Scientist: The target is the transposase IS66 C-terminal domain-containing protein from the Bacillus cereus group: MFSNTPRGARGSAIMYSVVETAKENNLSPYHYLLYLFETLPNIDLNNKEEIDKVLPWSTELPPRCRLPKKVK

The starting nanobody, numbered sequentially along its chain, is: QVQLVESGGALVQPGGSLRLSCAASGFTSMLSLDRWYRQAPGKEREWVATIISPVGNAAYEDSVKGRFTISRDDARNTVYLQMNSLKPEDTAVYYCAKLELDFLSYYVAASWGQGTQVTVSS

Predicted starting complex, target first:
């Protein structure tokens, strides 16, 4: 059960990091990744505010990216 | 932060082909977005193409669709722009840019190259 290609291993590690960071910020990894990849191609690289808005810790992410809070 | 160096710009005839390279020196980041821009004399810089790593999705400005192809060689940390069916209106300085996102270290950086000249003229 091991996938061992060097490129596949690097690509998987990158995507794993994005997924884990999304979870740490109470985001749905699926909806966050979808939003990120829809938004990044058109983002203005000279606009730091625009870039900051798509980061996992941003308060301005679309509500569909957020998981409901379940606290006890 | 990485340093970007474009190369491959040249004088070519209309209908010709050219391949631009954008080599990144320095540490390779996690998620990256690579873009080509161009700026003709007296005009504003315009977006040409984007590729997102590691997924490989690419997008293009309408006037270059079907003629230009952006690609990436991860092993060499280099992004390419293959330009076919070149027209005089493609004459410009071409710039690459890279956005790097490392969410584990909370690192976000945008880098620009210095440009490479492409001239399409008979």
């Amino acid at each position: 059960m091991f996938s061992n290609t060097p490129r596949g291993a690097r690509g998987s590690a990158i995507m794993y990091s994005v997924v884990e960071t999304a979870k740490e910020n109470n985001l749905s990894p699926y909806h966050y990744l979808l939003y990120l990849f829809e938004t990044l191609p058109n983002i203005d690289l000279n606009n730091k505010e625009e870039i900051d808005k798509v980061l996992p810790w941003s308060t301005e992410l679309p509500p569909r990216c957020r998981l409901p809070k379940k606290v006890k | 932060q990485v340093q970007l160096v474009e190369s491959g710009g040249a004088l070519v005839q209309p209908g010709g082909s050219l391949r631009l390279s954008c080599a990144a020196s320095g540490f390779t980041s996690m998620l990256s977005l690579d873009r080509w821009y161009r700026q003709a004399p007296g005009k504003e810089r315009e977006w040409v193409a984007t590729i997102i790593s590691p997924v490989g999705n690419a997008a293009y400005e309408d006037s270059v669709k079907g003629r230009f192809t952006i690609s990436r060689d991860d092993a060499r940390n280099t992004v390419y722009l293959q330009m076919n069916s070149l027209k005089p209106e493609d004459t410009a300085v071409y710039y690459c840019a890279k956005l790097e996102l490392d969410f584990l270290s909370y690192y976000v950086a945008a880098s620009w190259g210095q440009g490479t000249q492409v001239t399409v003229s008979s």

Colleague: All structures and outcomes here are computed predictions, with no experimental confirmation.

Scientist: Does Y106F, in CDR3, make the nanobody a weaker binder?

Colleague: Yes, it is predicted to be weaker. The replacement keeps the aromatic ring and removes its hydroxyl. Neither version is placed reliably on the target, so contacts cannot explain the difference. The starting sequence remains the working design.

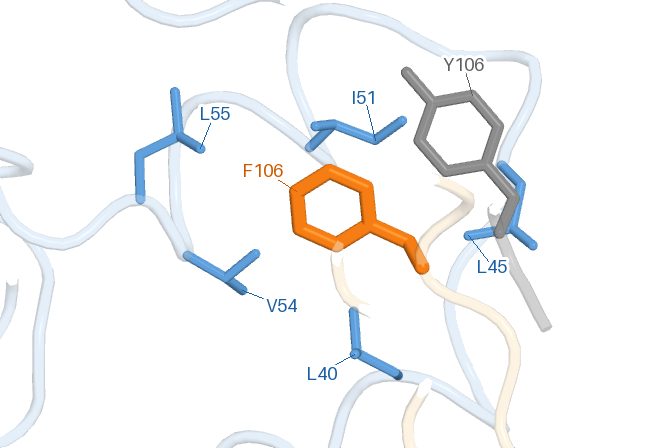
Y106F near target Leu40, Leu45, Ile51 and Leu55, with the old binder laid onto the new pose, the old side chain gray, the new one orange and target residues blue. The close-ups each come from a single predicted structure, whose polar contacts are dashed; the text goes by what most predictions agree on, which may be fewer bonds.

Scientist: How does L101I, also in CDR3, compare with the working design?

Colleague: It probably outperforms it by a wide margin. The nanobody now takes up a well-defined position, with its Ile101 against target Leu55. Isoleucine is as large as leucine but branches closer to the backbone, which may steady the loop or fit Leu55 better. L101I is carried forward.

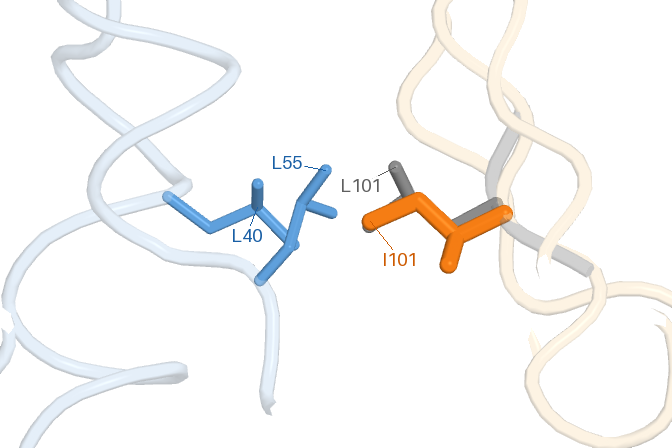
L101I beside target Leu40 and Leu55.

Scientist: What is the expected outcome of L31E in CDR1?

Colleague: Probably much diminished binding. Binder Leu31 rests against target Phe37, whereas the glutamate variant has no dependable placement. Burying a carboxylate against a nonpolar ring means stripping away its water with little in return, a likely reason for the loss.

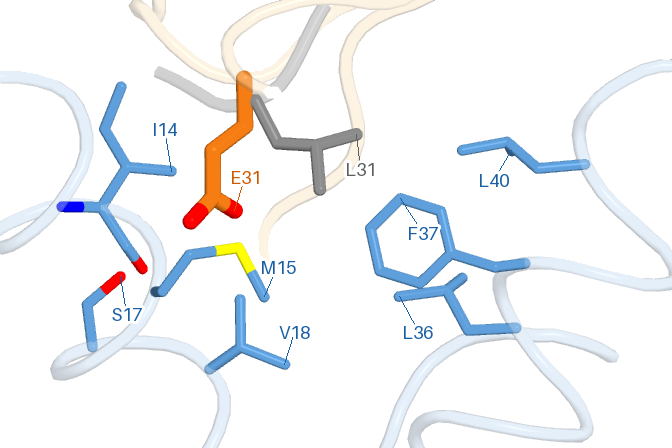
The L31E variant laid onto the earlier pose, near target Ile14, Leu36, Phe37 and Leu40.

Scientist: How would you characterise the effect of Y106M in CDR3?

Colleague: Unfavourable: predicted binding suffers. Methionine lies against target Trp57 as tyrosine does, but the backbone hydrogen bond from binder Phe103 to target Thr21 disappears. That may contribute, as may the loss of tyrosine's polar tip, which phenylalanine also lacks.

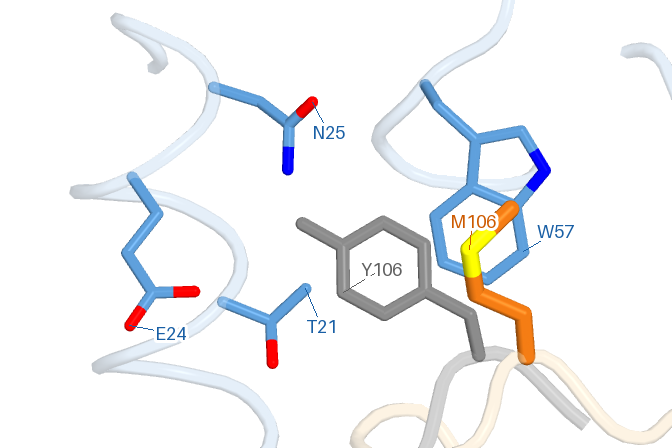
Y106M with target Thr21, Glu24, Asn25 and Trp57.

Scientist: Does F103W improve binding, or is it a liability?

Colleague: It is predicted to be a serious liability. Phe103, in CDR3, nestles among target Val18, Thr21 and Pro56, besides making that backbone hydrogen bond. With tryptophan, the arrangement of the complex becomes uncertain. The double ring may be too large for the space.

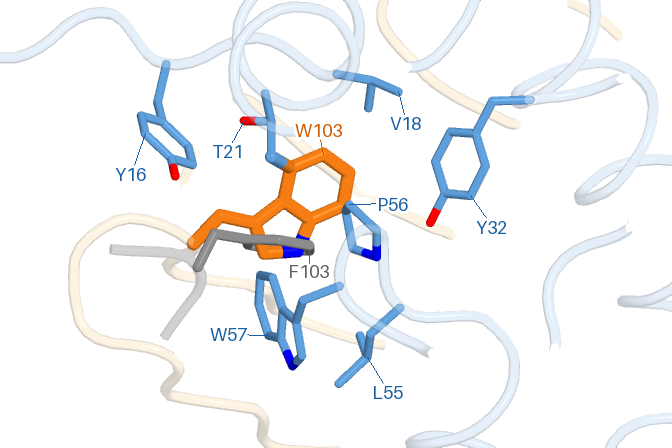
F103W among target Val18, Thr21, Tyr32 and Pro56.

Scientist: How does F103L stack up against the working design?

Colleague: Far behind it in predicted binding. Leucine is hydrophobic and smaller, yet this variant has no clear docking position either. It probably cannot cover target Val18, Thr21 and Pro56 the way a flat ring does.

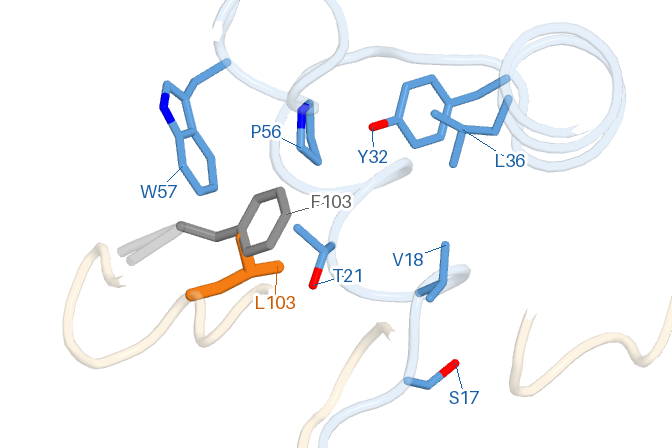
F103L with target Val18, Thr21, Leu36 and Pro56.

Scientist: Does L99M, in CDR3, weaken binding?

Colleague: Yes, it is expected to weaken it greatly. Binder Leu99 meets target Leu45 and Ile51, and with methionine the nanobody is no longer placed with confidence. Both side chains are nonpolar, so the difference plausibly lies in shape: methionine is longer, unbranched and more flexible.

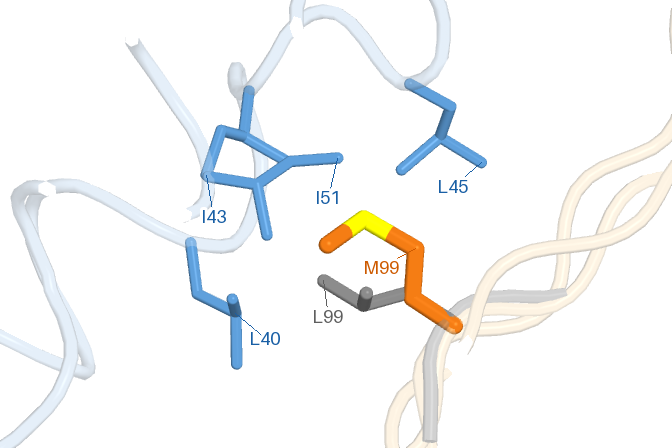
The L99M variant laid onto the earlier pose, near target Leu40, Ile43, Leu45 and Ile51.

Scientist: How do you rate F103Y against the working design?

Colleague: It probably underperforms badly. Tyrosine adds only a hydroxyl to the ring that sits against target Val18, Thr21 and Pro56, but no trustworthy complex emerges. That hydroxyl may lack either room or a hydrogen-bonding partner.

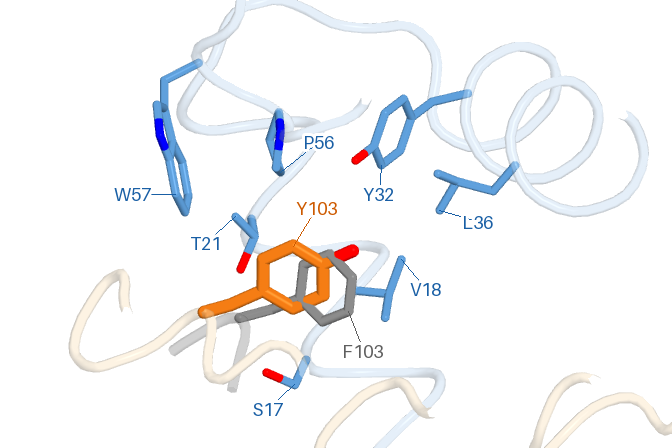
F103Y with target Val18, Thr21, Tyr32 and Pro56.

Scientist: What should we expect from F103K?

Colleague: Probably a steep drop in binding. The contacts of binder Phe103 give way to an unresolved interface. Lysine has a hydrocarbon stem, but it would remove the ring and bring a charge next to nonpolar target Val18 and Pro56, both likely to be costly.

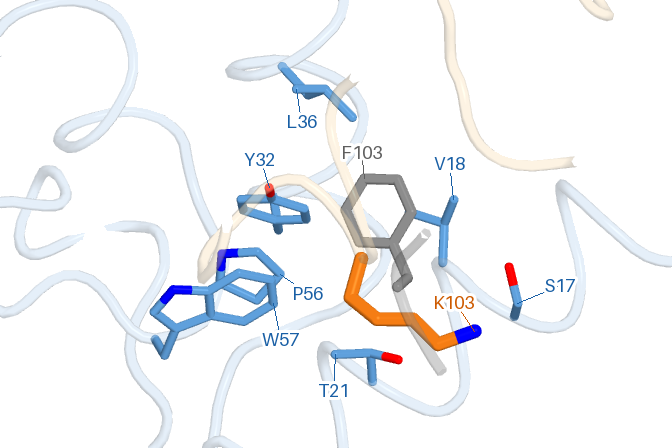
The F103K variant laid onto the earlier pose, among target Val18, Thr21 and Pro56.

Scientist: What effect does M30Y, in CDR1, have?

Colleague: A strongly unfavourable one on modelled binding. Binder Met30 only grazes target Arg10 and Ile14, yet the tyrosine variant has no settled placement. Such light contacts do not explain so large an effect.

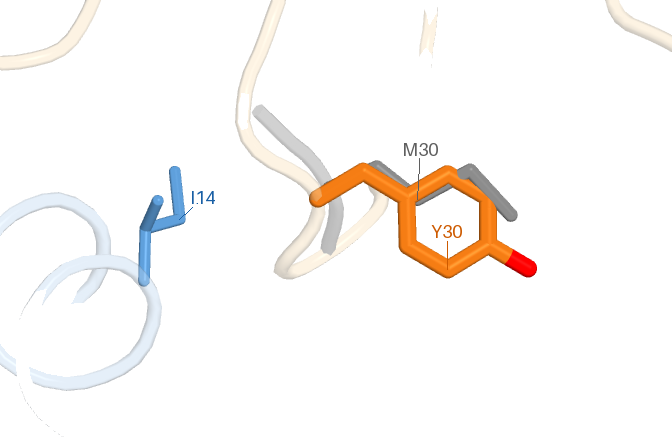
M30Y beside target Ile14.

Scientist: Is Y106R a help or a liability?

Colleague: It improves predicted binding and joins the working design. Arginine keeps the contact with target Trp57, and a positive charge can interact well with an aromatic ring. A polar tip may be what tyrosine and arginine offer over phenylalanine and methionine. The backbone hydrogen bond from binder Phe103 to target Thr21 is lost here too, so that loss alone does not decide an outcome.

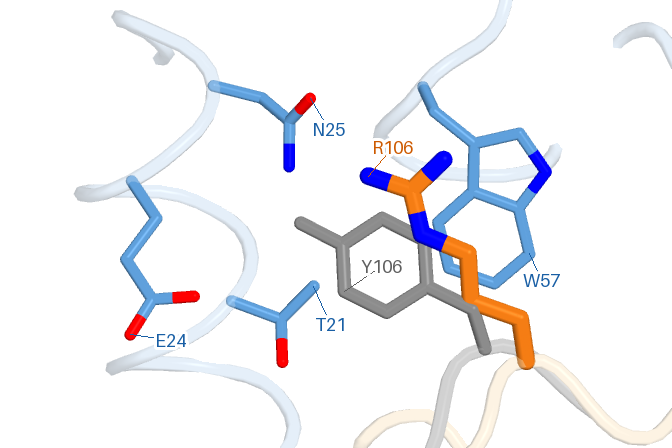
Y106R with target Thr21, Glu24, Asn25 and Trp57.

Scientist: Where does V108L, in CDR3, stand against this working design?

Colleague: Far behind it, by prediction. Binder Val108 leans on target Leu55, the same residue that binder Ile101 meets. With leucine, the binding geometry is in doubt. The extra carbon may crowd this cluster, or the loop may need valine's branch near the backbone.

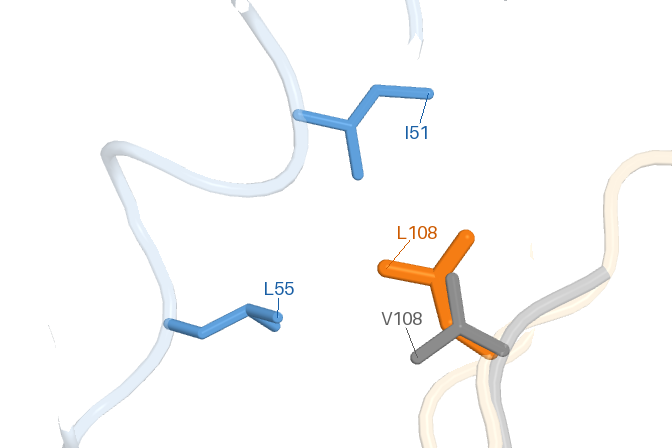
V108L beside target Ile51 and Leu55.

Scientist: Does F103I make the nanobody a weaker binder?

Colleague: Yes, much weaker in the prediction. Phenylalanine still sits against target Val18, Thr21 and Pro56 in the working design, while isoleucine yields no convincing complex. As with leucine, hydrophobicity seems insufficient without the ring's size and shape.

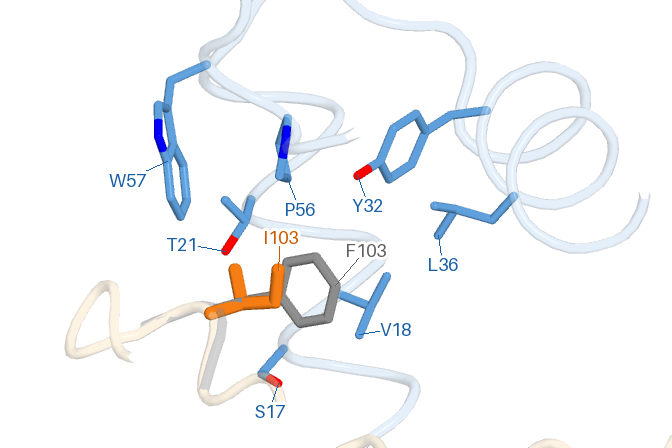
F103I among target Val18, Thr21, Leu36 and Pro56.

Scientist: How does R35G, in CDR1, compare with the working design?

Colleague: It probably falls far short. Binder Arg35 hydrogen-bonds to the backbone of target Pro41 and Ile43, in a loop. Glycine has no side chain to make those bonds, and the nanobody adopts a different pose, with its Gly35 just brushing target Phe37. This suggests that the arginine helps set the orientation.

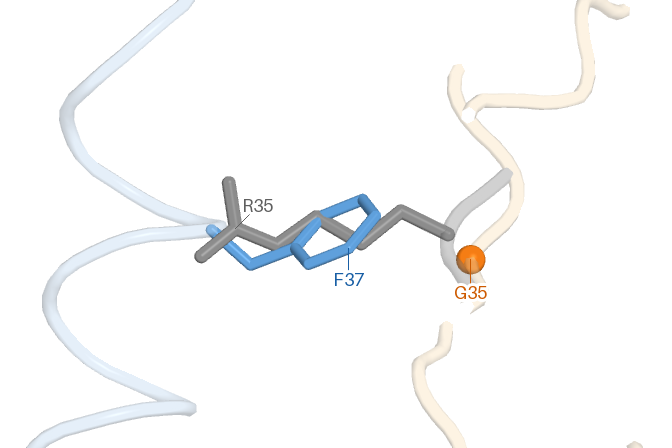
R35G near target Phe37, with the old binder laid onto the new pose.

Scientist: What is the likely outcome of L99I?

Colleague: Probably greatly diminished binding. Leucine's fit against target Leu45 and Ile51 gives way to an uncertain placement. The same replacement helps at binder position 101, so the preferred branching appears to be local. Together with L99M, this suggests that position 99 needs leucine's particular shape.

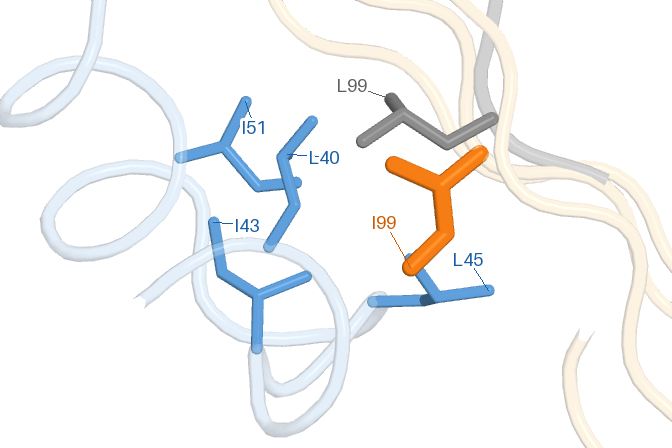
The L99I variant laid onto the earlier pose, near target Leu45 and Ile51.

Scientist: How would you describe the effect of R35L?

Colleague: Very unfavourable: computed binding falls sharply, and no reliable pose remains. Leucine offers bulk that glycine lacks, but its side chain cannot donate hydrogen bonds to the backbone of target Pro41 and Ile43. Both variants point to a need for arginine's reach and polar end.

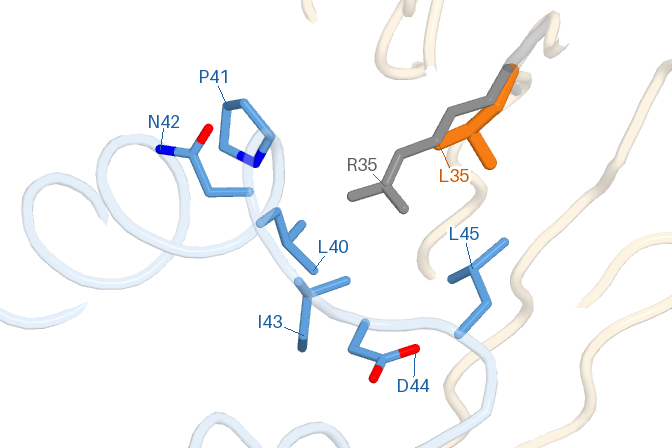
The R35L variant laid onto the earlier pose, near target Pro41, Asn42, Ile43 and Leu45.

Scientist: Does L31Y help binding or hurt it?

Colleague: It is expected to hurt a great deal. Binder Leu31 contacts target Phe37, and although tyrosine could in principle stack on that ring, the variant cannot be positioned with any certainty. Taken with L31E, this suggests a site suited to a moderately sized, wholly nonpolar side chain.

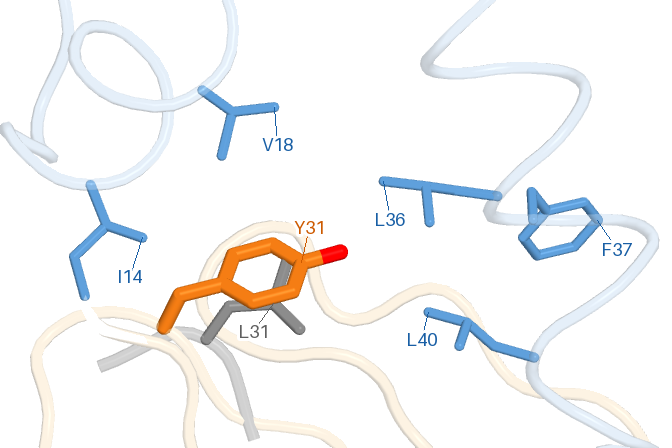
L31Y with target Ile14, Val18, Phe37 and Leu40.

Scientist: How does A110V, in CDR3, measure up to the working design?

Colleague: Ahead of it in predicted binding, so it is kept. Alanine makes glancing contact with target Leu45, and valine also reaches target Ile51, still lightly. Binder Trp112 loses its contact with target Asn46, but a little more cover over the hydrophobic patch may outweigh that.

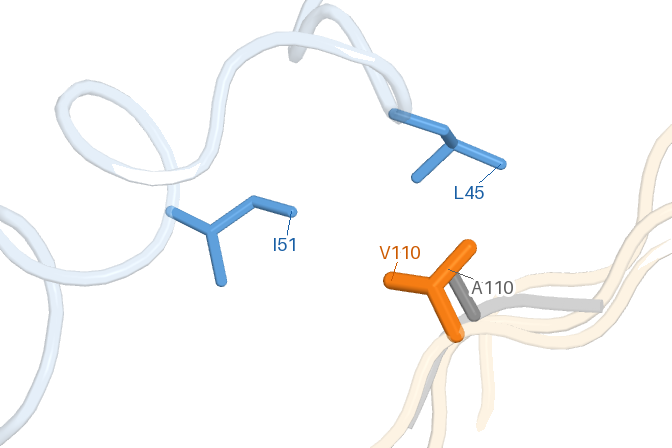
A110V beside target Leu45 and Ile51.

Scientist: Does L33F, in CDR1, weaken binding?

Colleague: Yes, it is predicted to. Binder Leu33 lies against target Leu40 and Leu45. Phenylalanine keeps Leu40 but trades Leu45 for target Phe37 and Pro41. Elsewhere, binder Arg35 gains contact with target Asn42, binder Tyr37 meets target Leu45, and binder Trp47 hydrogen-bonds to the backbone of target Pro41, while binder Ile52 loses its contact with that proline. The larger ring may disturb a better fit, though the contacts alone do not explain the decline.

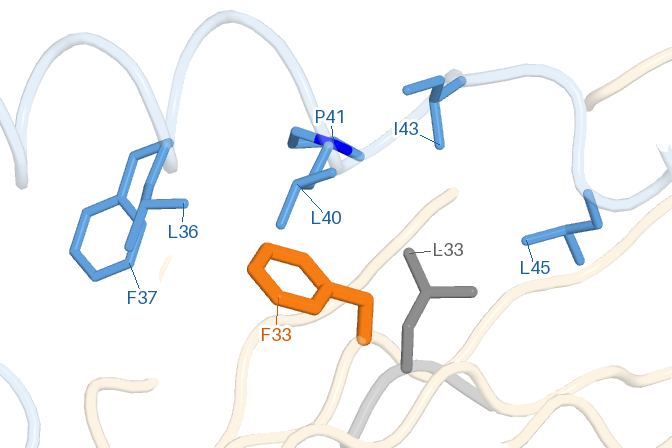
L33F with target Phe37, Leu40, Pro41 and Leu45.

Scientist: Which design is best overall?

Colleague: The one carrying L101I, Y106R and A110V, which has a confidently modelled interface and is predicted to bind far better than the start: QVQLVESGGALVQPGGSLRLSCAASGFTSMLSLDRWYRQAPGKEREWVATIISPVGNAAYEDSVKGRFTISRDDARNTVYLQMNSLKPEDTAVYYCAKLEIDFLSRYVAVSWGQGTQVTVSS

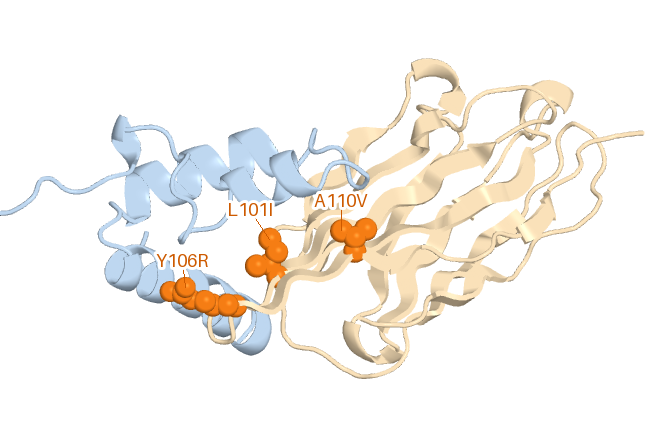
The whole final complex, with the target pale blue, the binder pale orange and side chains that differ from the start as orange spheres.

Scientist: What does this target want from a binder?

Colleague: The predictions favour closely fitted hydrophobic side chains, supported by well-placed arginines. In CDR3, that means Phe103 against target Val18, Thr21 and Pro56, with its backbone hydrogen bond to Thr21 present again in the best design. Binder Ile101 and Val108, both branched near the backbone, suit target Leu55. Binder Leu99 suits target Leu45, with valine preferred to alanine nearby at binder position 110.

In CDR1, they favour Leu31 on target Phe37, Leu33 on target Leu40 and Leu45, and methionine over tyrosine at position 30. Binder Arg35 supplies hydrogen bonds to the target's loop backbone, while binder Arg106 offers a long, charged side chain to target Trp57. Binder Ile52, Pro54 and Val55 in CDR2 and Leu104 in CDR3 add further packing, though no variant tests them.

The predictions argue against charge at binder positions 31 and 103, aromatic rings at 30, 31 and 33, nonpolar replacements at 106, and giving up Arg35. Even conservative replacements at 99, 103 and 108 are expected to cost a great deal, so side-chain shape appears to matter here as much as hydrophobicity.